Client: The target is a polymerase beta nucleotidyltransferase domain-containing protein from Candidatus Wallbacteria, possibly just one domain of it.

Target sequence: MLSDSDRQVIIKCAKKYNVAMVILFGSAREVSDANDIDIGVKGLAPEHFFEFGWESCRDLSRPVDVIDLDDNCLFSRLAEKDGEVIYG

Starting nanobody: QVQLVESGGGLVQAGGSLRLSCAASGSISSIYGMGWYRQAPGKQREVVATSDIDGTTDYADSVKGRFTISRDNDKNTVDLQMNNLKPEDTADYYCRAFIPRSRRILSEYWGQGTQVTVSS

Structure prediction before any mutation:
Amino acid sequence: MLSDSDRQVIIKCAKKYNVAMVILFGSAREVSDANDIDIGVKGLAPEHFFEFGWESCRDLSRPVDVIDLDDNCLFSRLAEKDGEVIYG
Amino acid sequence: QVQLVESGGGLVQAGGSLRLSCAASGSISSIYGMGWYRQAPGKQREVVATSDIDGTTDYADSVKGRFTISRDNDKNTVDLQMNNLKPEDTADYYCRAFIPRSRRILSEYWGQGTQVTVSS
């Protein structure tokens, strides 16, 4: 579970990059390094994806992966099933 | 697959210096960012210094002016020069790298850590 301070870092970045939605979810079987938490994003301009991911995660206290949900039905389905919306 | 290997840790007296090094190897097309993190006994892991793909650096307030992060993109390495070390800098130090796996996935990788002990 991400801390309240970690969540606020992500939300601040989401506002800065005008992201439509941020969802926390798990996808352990789809990622070889098996982080427990993925950060999914919707409505982010594709050219800003890596910059958003770096800025939102570099200061977090635990490992996460960042995934653009707009072009991936499988990850969108996983996020919808198990995810927690933290912004949007 | 990606491996991060840290080196350079050890025992040093307060006021001393150490240089940590981290090398990333494996199937790497690019690295968006790298950084150094630390975990002292009984505390949570915290960010120490980061360097992004453009060379922009950021430091924890507790180490500003004492630590310098440097990165070599050709060798996929990141170093941390630690000067004027204090006992409160005692911790396990970990290297972290953020690596695109596709245009839509940014994944992170951690090293195994190297111990730094600063005696008073």
């Amino acid at each position: 579970m991400l801390s309240d301070s970690d969540r606020q870092v992500i939300i601040k970045c989401a506002k800065k990059y005008n992201v439509a939605m941020v969802i926390l979810f798990g996808s352990a079987r789809e990622v070889s390094d098996a982080n427990d938490i993925d950060i999914g994003v919707k409505g982010l301009a594709p050219e800003h994806f890596f910059e958003f991911g770096w800025e939102s995660c570099r200061d977090l206290s635990r490992p996460v992966d960042v995934i653009d949900l707009d072009d991936n039905c499988l990850f969108s389905r996983l996020a919808e099933k198990d995810g927690e919306v933290i912004y949007g | 697959q990606v491996q991060l290997v840290e080196s350079g840790g050890g025992l040093v007296q307060a006021g001393g210096s150490l240089r940590l090094s981290c090398a990333a190897s494996g199937s790497i097309s690019s690295i968006y960012g790298m950084g150094w993190y630390r975990q002292a006994p009984g505390k949570q892991r915290e960010v120490v210094a980061t360097s992004d793909i453009d060379g922009t650096t950021d430091y924890a307030d507790s180490v500003k002016g004492r630590f310098t992060i440097s990165r070599d993109n050709d060798k996929n390495t990141v170093d941390l020069q630690m000067n004027n070390l204090k006992p409160e800098d005692t911790a396990d130090y970990y290297c972290r790298a953020f690596i695109p796996r596709s245009r839509r996935i940014l994944s992170e990788y951690w090293g195994q850590g190297t111990q730094v002990t600063v005696s008073s």

Consultant: Every structure and outcome here is computed rather than measured, with each design judged at its predicted interface.

Client: Numbering straight along each chain, the first trial is Tyr32→Leu in the binder's CDR1. The tyrosine rests against the target's Phe50, Glu51 and Trp54. What happens?

Consultant: The design is predicted to bind much more weakly, and no reliable pose emerges. Leucine may fit this helical patch poorly, though without a pose that is a guess. The starting design remains the template on which swaps are made.

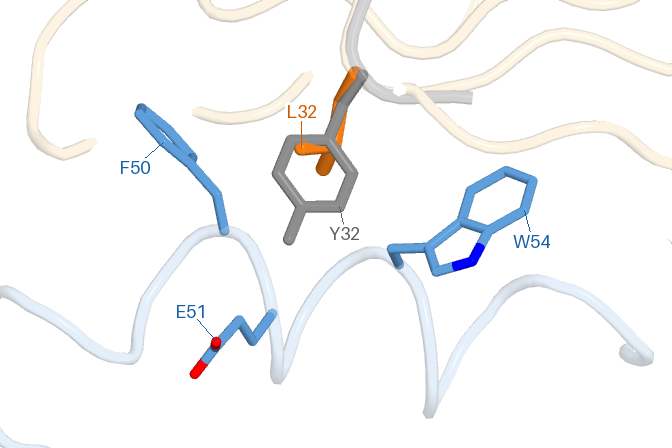
Tyr32→Leu beside the target's Phe50, Glu51 and Trp54, with the old side chain gray, the new one orange and target residues blue. Throughout, dashed lines are the polar contacts of just the one model drawn; only those that persist from model to model count as bonds in the text.

Client: What about Arg103→Trp in CDR3? The arginine only brushes the target's Phe49 and Phe50.

Consultant: It is inferior by the score. The model cannot place this binder with confidence. Aromatic neighbors might seem to invite tryptophan, but its rigid bulk may be hard to accommodate in this loop.

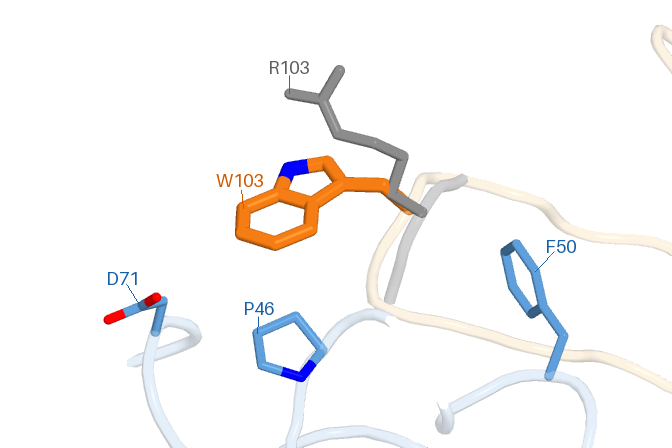
Arg103→Trp with the target's Pro46, Phe50 and Asp71.

Client: Next door is Ser102→Val. The serine just grazes the target's Phe50.

Consultant: Predicted binding is far weaker, with no dependable pose. So slight a contact hardly explains that. Perhaps the loop needs a small, polar residue here to take its shape.

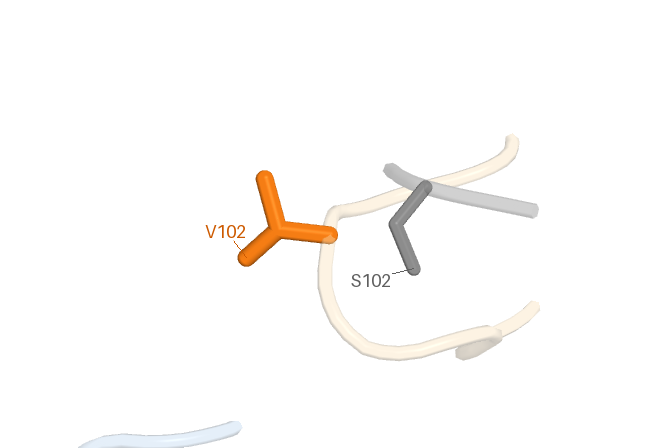
Ser102→Val, with no target residue near enough to be drawn.

Client: And Pro100→Tyr, where the CDR3 proline lies against the target's Phe50?

Consultant: By the score, it is greatly inferior, and its placement is uncertain. Proline restricts the backbone while offering a compact nonpolar surface, and tyrosine probably sacrifices both.

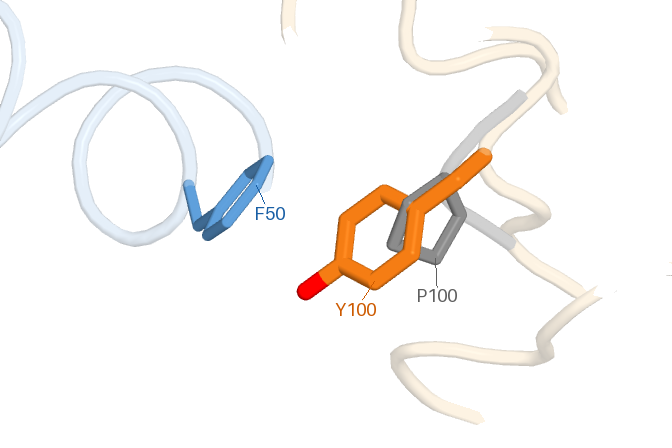
Pro100→Tyr next to the target's Phe50.

Client: Arg104→Glu reverses a CDR3 charge. The arginine packs against the target's Asp68 and Asp71, with a backbone-to-backbone hydrogen bond to the first and a salt bridge to the second.

Consultant: The score is essentially unchanged. Glutamate keeps the packing and the backbone bond, although it puts a negative charge near Asp71. Elsewhere, the binder's Arg96 gains a hydrogen bond to the backbone of the target's Leu60. I infer that the backbone pairing matters more than the salt bridge, or that the new bond compensates. The template keeps arginine.

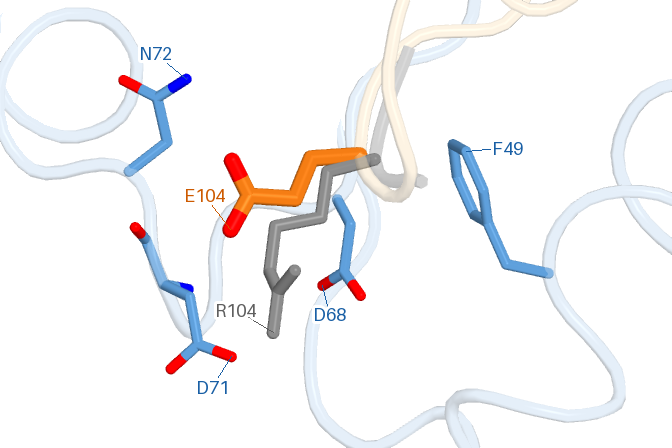
Arg104→Glu among the target's Phe49, Asp68, Asp71 and Asn72.

Client: Back at Ser102, with its glancing contact to the target's Phe50, how does Ser102→Tyr fare?

Consultant: This design is predicted to bind far more weakly, and it lacks a trustworthy pose. Valine and tyrosine differ greatly in shape, yet both are larger than serine, which suggests limited room or a particular loop geometry.

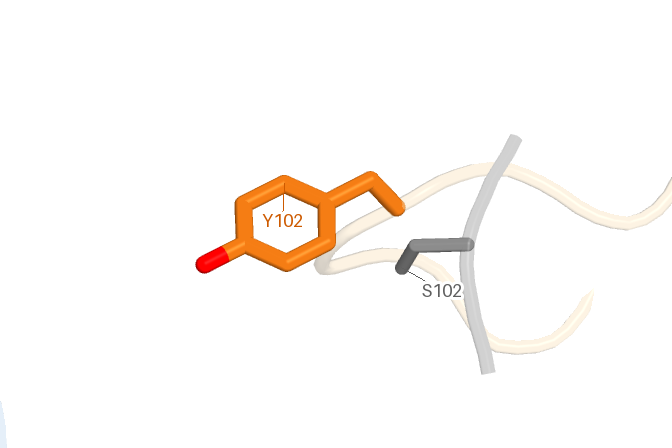
Ser102→Tyr, with no target residue within drawing range.

Client: In CDR2, the binder's Asp58 sits near the target's Asp59, two negative charges together. What does Asp58→Gln do?

Consultant: It comes out about level with the template. Glutamine removes the like-charge pairing and hydrogen bonds to the target's Arg58. Any repulsion may be mild to begin with, perhaps offset by that nearby arginine. Aspartate stays.

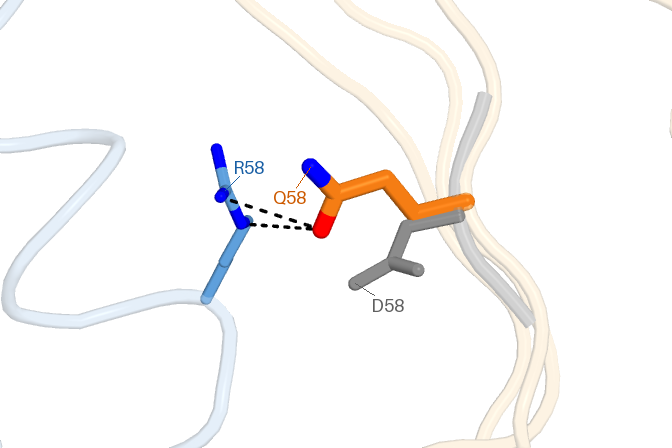
The binder's Asp58→Gln beside the target's Arg58.

Client: Gly33→Ser adds a side chain in CDR1, where glycine makes only faint contact with the target's Trp54.

Consultant: Predicted binding hardly moves. Serine touches Trp54 just as lightly, but other contacts shift. The binder's Arg96 now packs against the target's Arg58, while its Tyr32 loses Glu51, its Thr50 loses Trp54, and its Tyr37 loses a hydrogen bond to the Arg58 backbone. The interface seems to resettle without net benefit, so glycine remains.

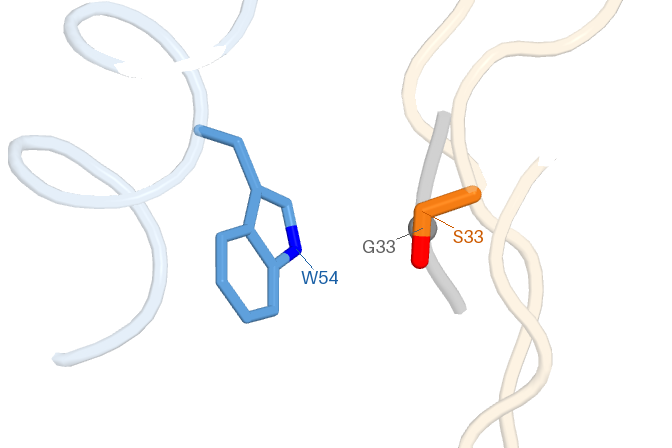
Gly33→Ser near the target's Trp54.

Client: What of Tyr109→Asn in CDR3? That tyrosine has no lasting contact with the target.

Consultant: The two designs score about alike. Asparagine makes no persistent contact either, so this side chain probably contributes little to the interface. The swap is not kept.

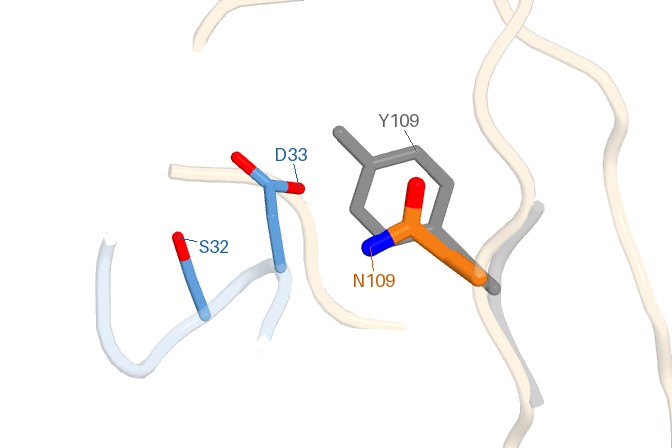
Tyr109→Asn with the target's Ser32 and Asp33.

Client: Tyr32→Trp enlarges the ring that meets the target's Phe50, Glu51 and Trp54.

Consultant: There is no real difference by the score. Tryptophan packs against the same residues, so the site appears to have room for a larger ring without rewarding it. The template retains tyrosine.

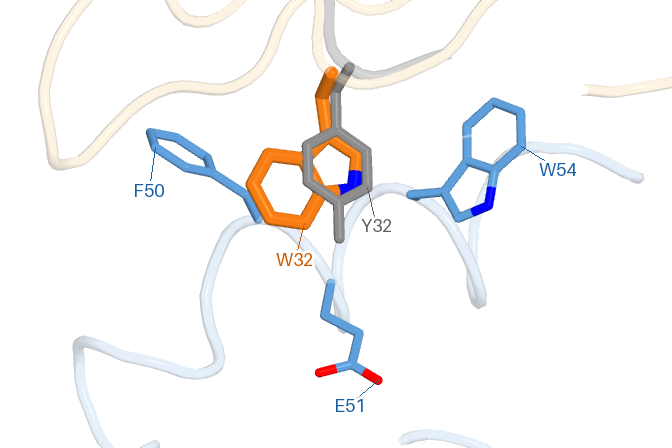
Tyr32→Trp against the target's Phe50, Glu51 and Trp54.

Client: How about Ile105→Thr in CDR3? The isoleucine lightly touches the target's Phe49, Phe50, Val66, Ile67 and Phe75.

Consultant: Weaker binding is predicted. Threonine keeps those light contacts except the one to Phe75. It also brings a hydroxyl into nonpolar surroundings, where the cost of shedding water is probably not repaid.

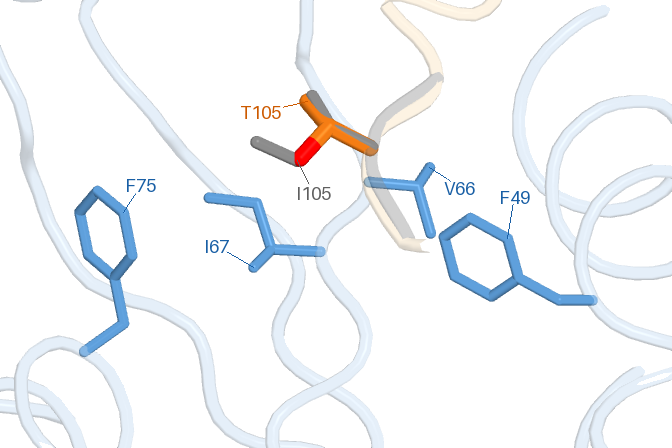
Ile105→Thr among the target's Phe49, Val66, Ile67 and Phe75.

Client: Arg103→Asp replaces the arginine that skims the target's Phe49 and Phe50 with a short acid.

Consultant: This one is predicted to bind more tightly, and it becomes the template. Aspartate skims the same two rings, so the contacts do not explain the gain. Since tryptophan fares worse here, a short polar side chain may simply suit the loop's conformation.

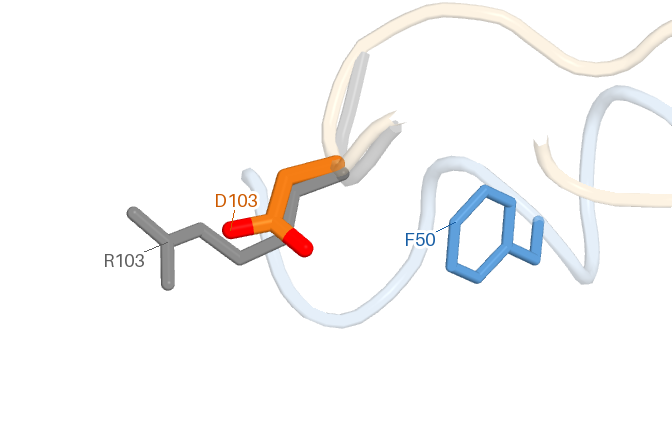
Arg103→Asp near the target's Phe50.

Client: On that template comes Tyr32→Val, removing the ring that lies against the target's Phe50, Glu51 and Trp54.

Consultant: It roughly ties with the template, which keeps tyrosine. Valine still reaches Phe50 and Trp54 but loses Glu51, so a ring is apparently optional. With valine and tryptophan both tolerated, size cannot explain the leucine result. Leucine was tried on the earlier template, and its cause remains unclear.

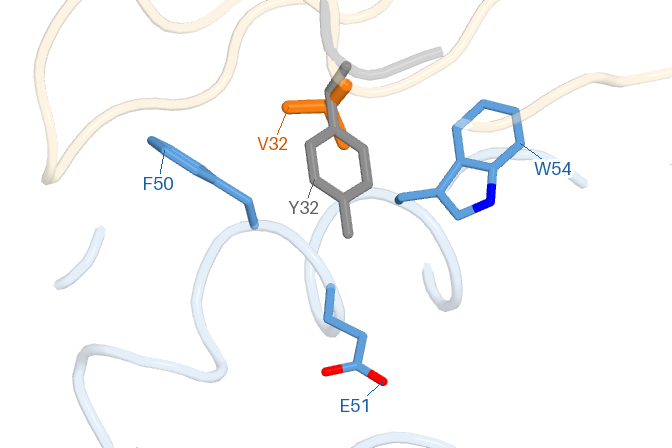
Tyr32→Val with the target's Phe50, Glu51 and Trp54.

Client: Leu106→Ile moves a branch point in CDR3. The leucine packs against the target's Phe50 and Gly53, and its backbone hydrogen bonds to that of Val66.

Consultant: The score marks it as inferior. The backbone bond survives, and isoleucine packs against Phe49, Phe50 and Val66, but no longer Gly53. A glycine leaves a hollow on a helix surface, and leucine, branching farther from its backbone, may fill that space better.

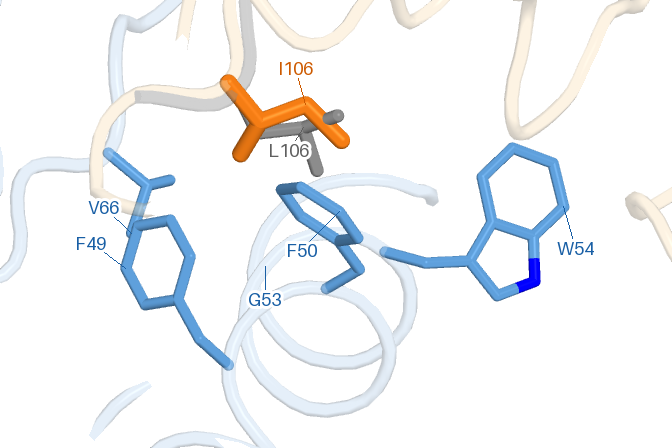
Leu106→Ile among the target's Phe49, Phe50, Gly53, Trp54 and Val66.

Client: And Leu106→Lys, at that same site by the target's Phe50, Gly53 and Val66?

Consultant: Here the prediction is much weaker binding, with no convincing pose. Lysine would bring a charge into a largely nonpolar hollow. Taken with isoleucine, that suggests the site selects for both hydrophobicity and shape.

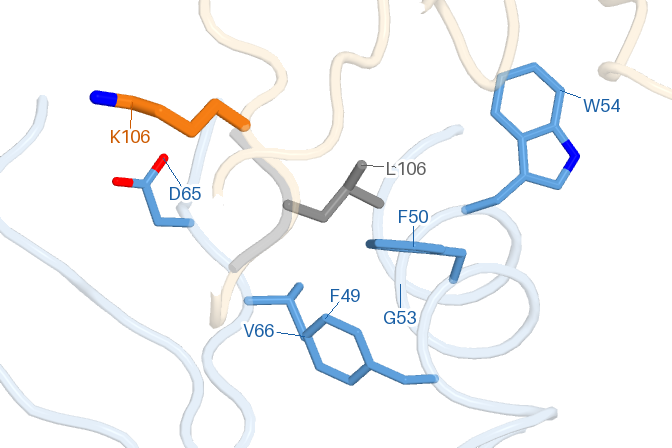
Leu106→Lys with the target's Phe49, Phe50, Gly53, Trp54, Asp65 and Val66.

Client: The binder's Thr50, in CDR2, leans on the target's Trp54. What comes of Thr50→Val?

Consultant: The design is superior by the score and takes over as the template, with Asp103 carried along. Valine still packs against Trp54, and the binder's Asp58 gains a salt bridge to the target's Arg58. Trading a hydroxyl for a methyl keeps the shape while probably suiting the tryptophan ring better. The new bridge may help too.

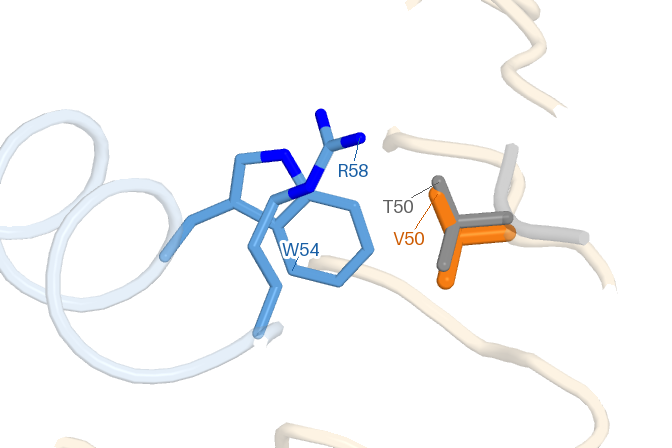
The binder's Thr50→Val beside the target's Trp54 and Arg58.

Client: Ser107→Arg is in CDR3, where the serine hydrogen bonds to the target's Asp65.

Consultant: Predicted binding stays about the same. Arginine packs against Asp65 and forms a salt bridge with it. That may only replace what serine already supplies, since immobilizing a long, well-hydrated side chain has a cost. Serine stays.

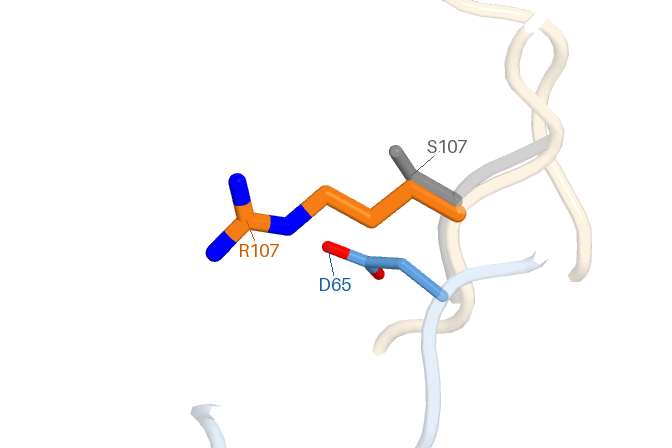
Ser107→Arg next to the target's Asp65.

Client: In the current template, the binder's Ile105 packs against the target's Ile67 and Phe75. What does Ile105→Val do?

Consultant: It scores on a par with the template, so isoleucine is retained. Valine holds on to Ile67 and gives up Phe75. Threonine, nearly the same shape, also loses Phe75 but fares worse. Although the templates differ, that points to nonpolar character mattering more than reach.

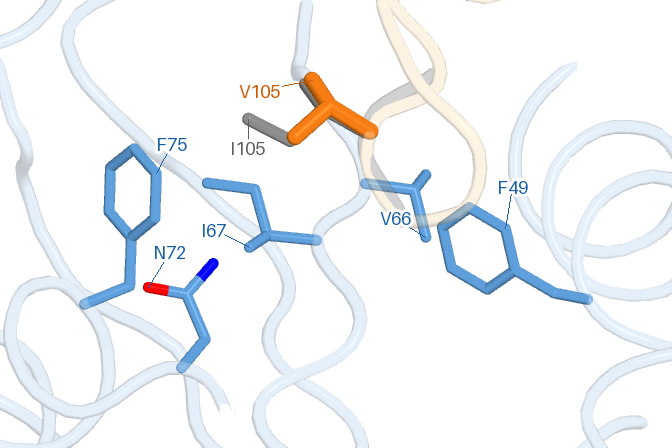
Ile105→Val among the target's Phe49, Val66, Ile67, Asn72 and Phe75.

Client: Glu108→Gly removes a CDR3 side chain altogether. The glutamate packs against the target's Pro63 and Val64 and hydrogen bonds to the Val64 backbone.

Consultant: Tighter binding is predicted, and the swap is kept. Glycine makes a backbone-to-backbone hydrogen bond with Val64. The binder's Val47 gains packing against the target's Asp59, its Trp110 shifts from Pro63 to Ser61, and its Arg96 trades a backbone partner, Arg58, for Pro63. Losing the side chain plausibly lets the binder settle more snugly along this target loop.

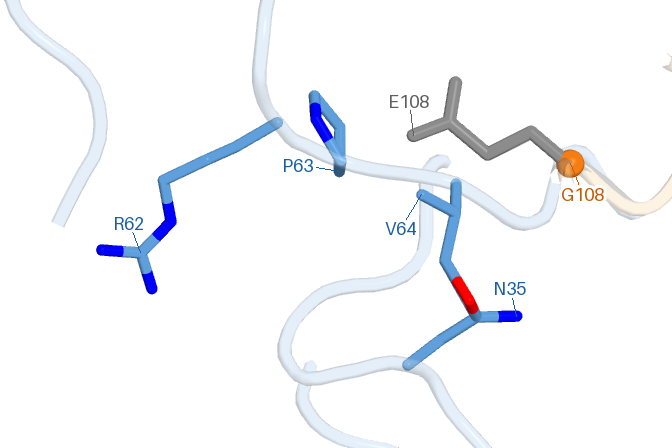
Glu108→Gly with the target's Asn35, Arg62, Pro63 and Val64.

Client: Which design is best overall?

Consultant: The one combining Thr50→Val, Arg103→Asp and Glu108→Gly. It is far superior to the start by the score, and its interface is predicted with confidence.

Final sequence: QVQLVESGGGLVQAGGSLRLSCAASGSISSIYGMGWYRQAPGKQREVVAVSDIDGTTDYADSVKGRFTISRDNDKNTVDLQMNNLKPEDTADYYCRAFIPRSDRILSGYWGQGTQVTVSS

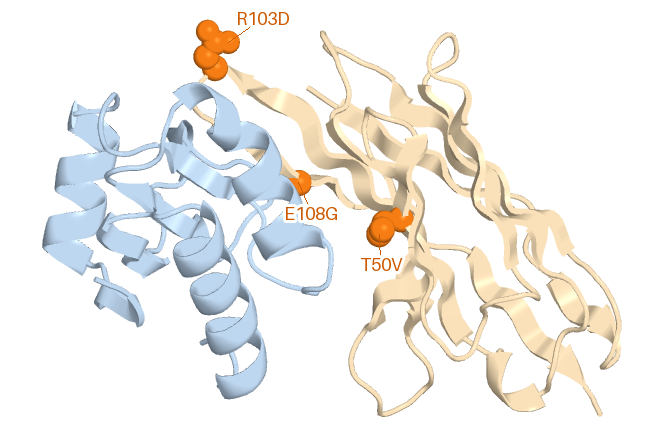
The whole final complex, with the target pale blue, the binder pale orange and side chains that differ from the start as orange spheres.

Client: So what does this target want from a binder?

Consultant: The predictions favor nonpolar cover for the target helix bearing Phe50, Gly53, Trp54 and Cys57. The binder supplies it through Tyr32, Val50, Pro100, Leu106 and the untested Phe98. Valine is preferred to threonine at 50, leucine is the best fit tried at 106, and position 32 accepts tyrosine, tryptophan or valine.

They also favor CDR3 running alongside the target's strand, with binder positions 104, 106 and 108 bonding backbone to backbone with Asp68, Val66 and Val64. Glycine suits 108, and 105 calls for a nonpolar side chain against the target's Ile67. Within the loop, serine at 102 and aspartate at 103 are favored despite scant contact.

Around this core, the binder's Tyr37 and Arg96 hydrogen bond to the target's backbone, though neither is tested by a swap. Charge pairing looks less decisive, since changing it at binder positions 58, 104 or 107 leaves predicted binding about level.

The predictions argue against leucine at 32, replacing Pro100 with a large ring, enlarging Ser102, tryptophan at 103, a polar group at 105, and a charge or an early branch at 106.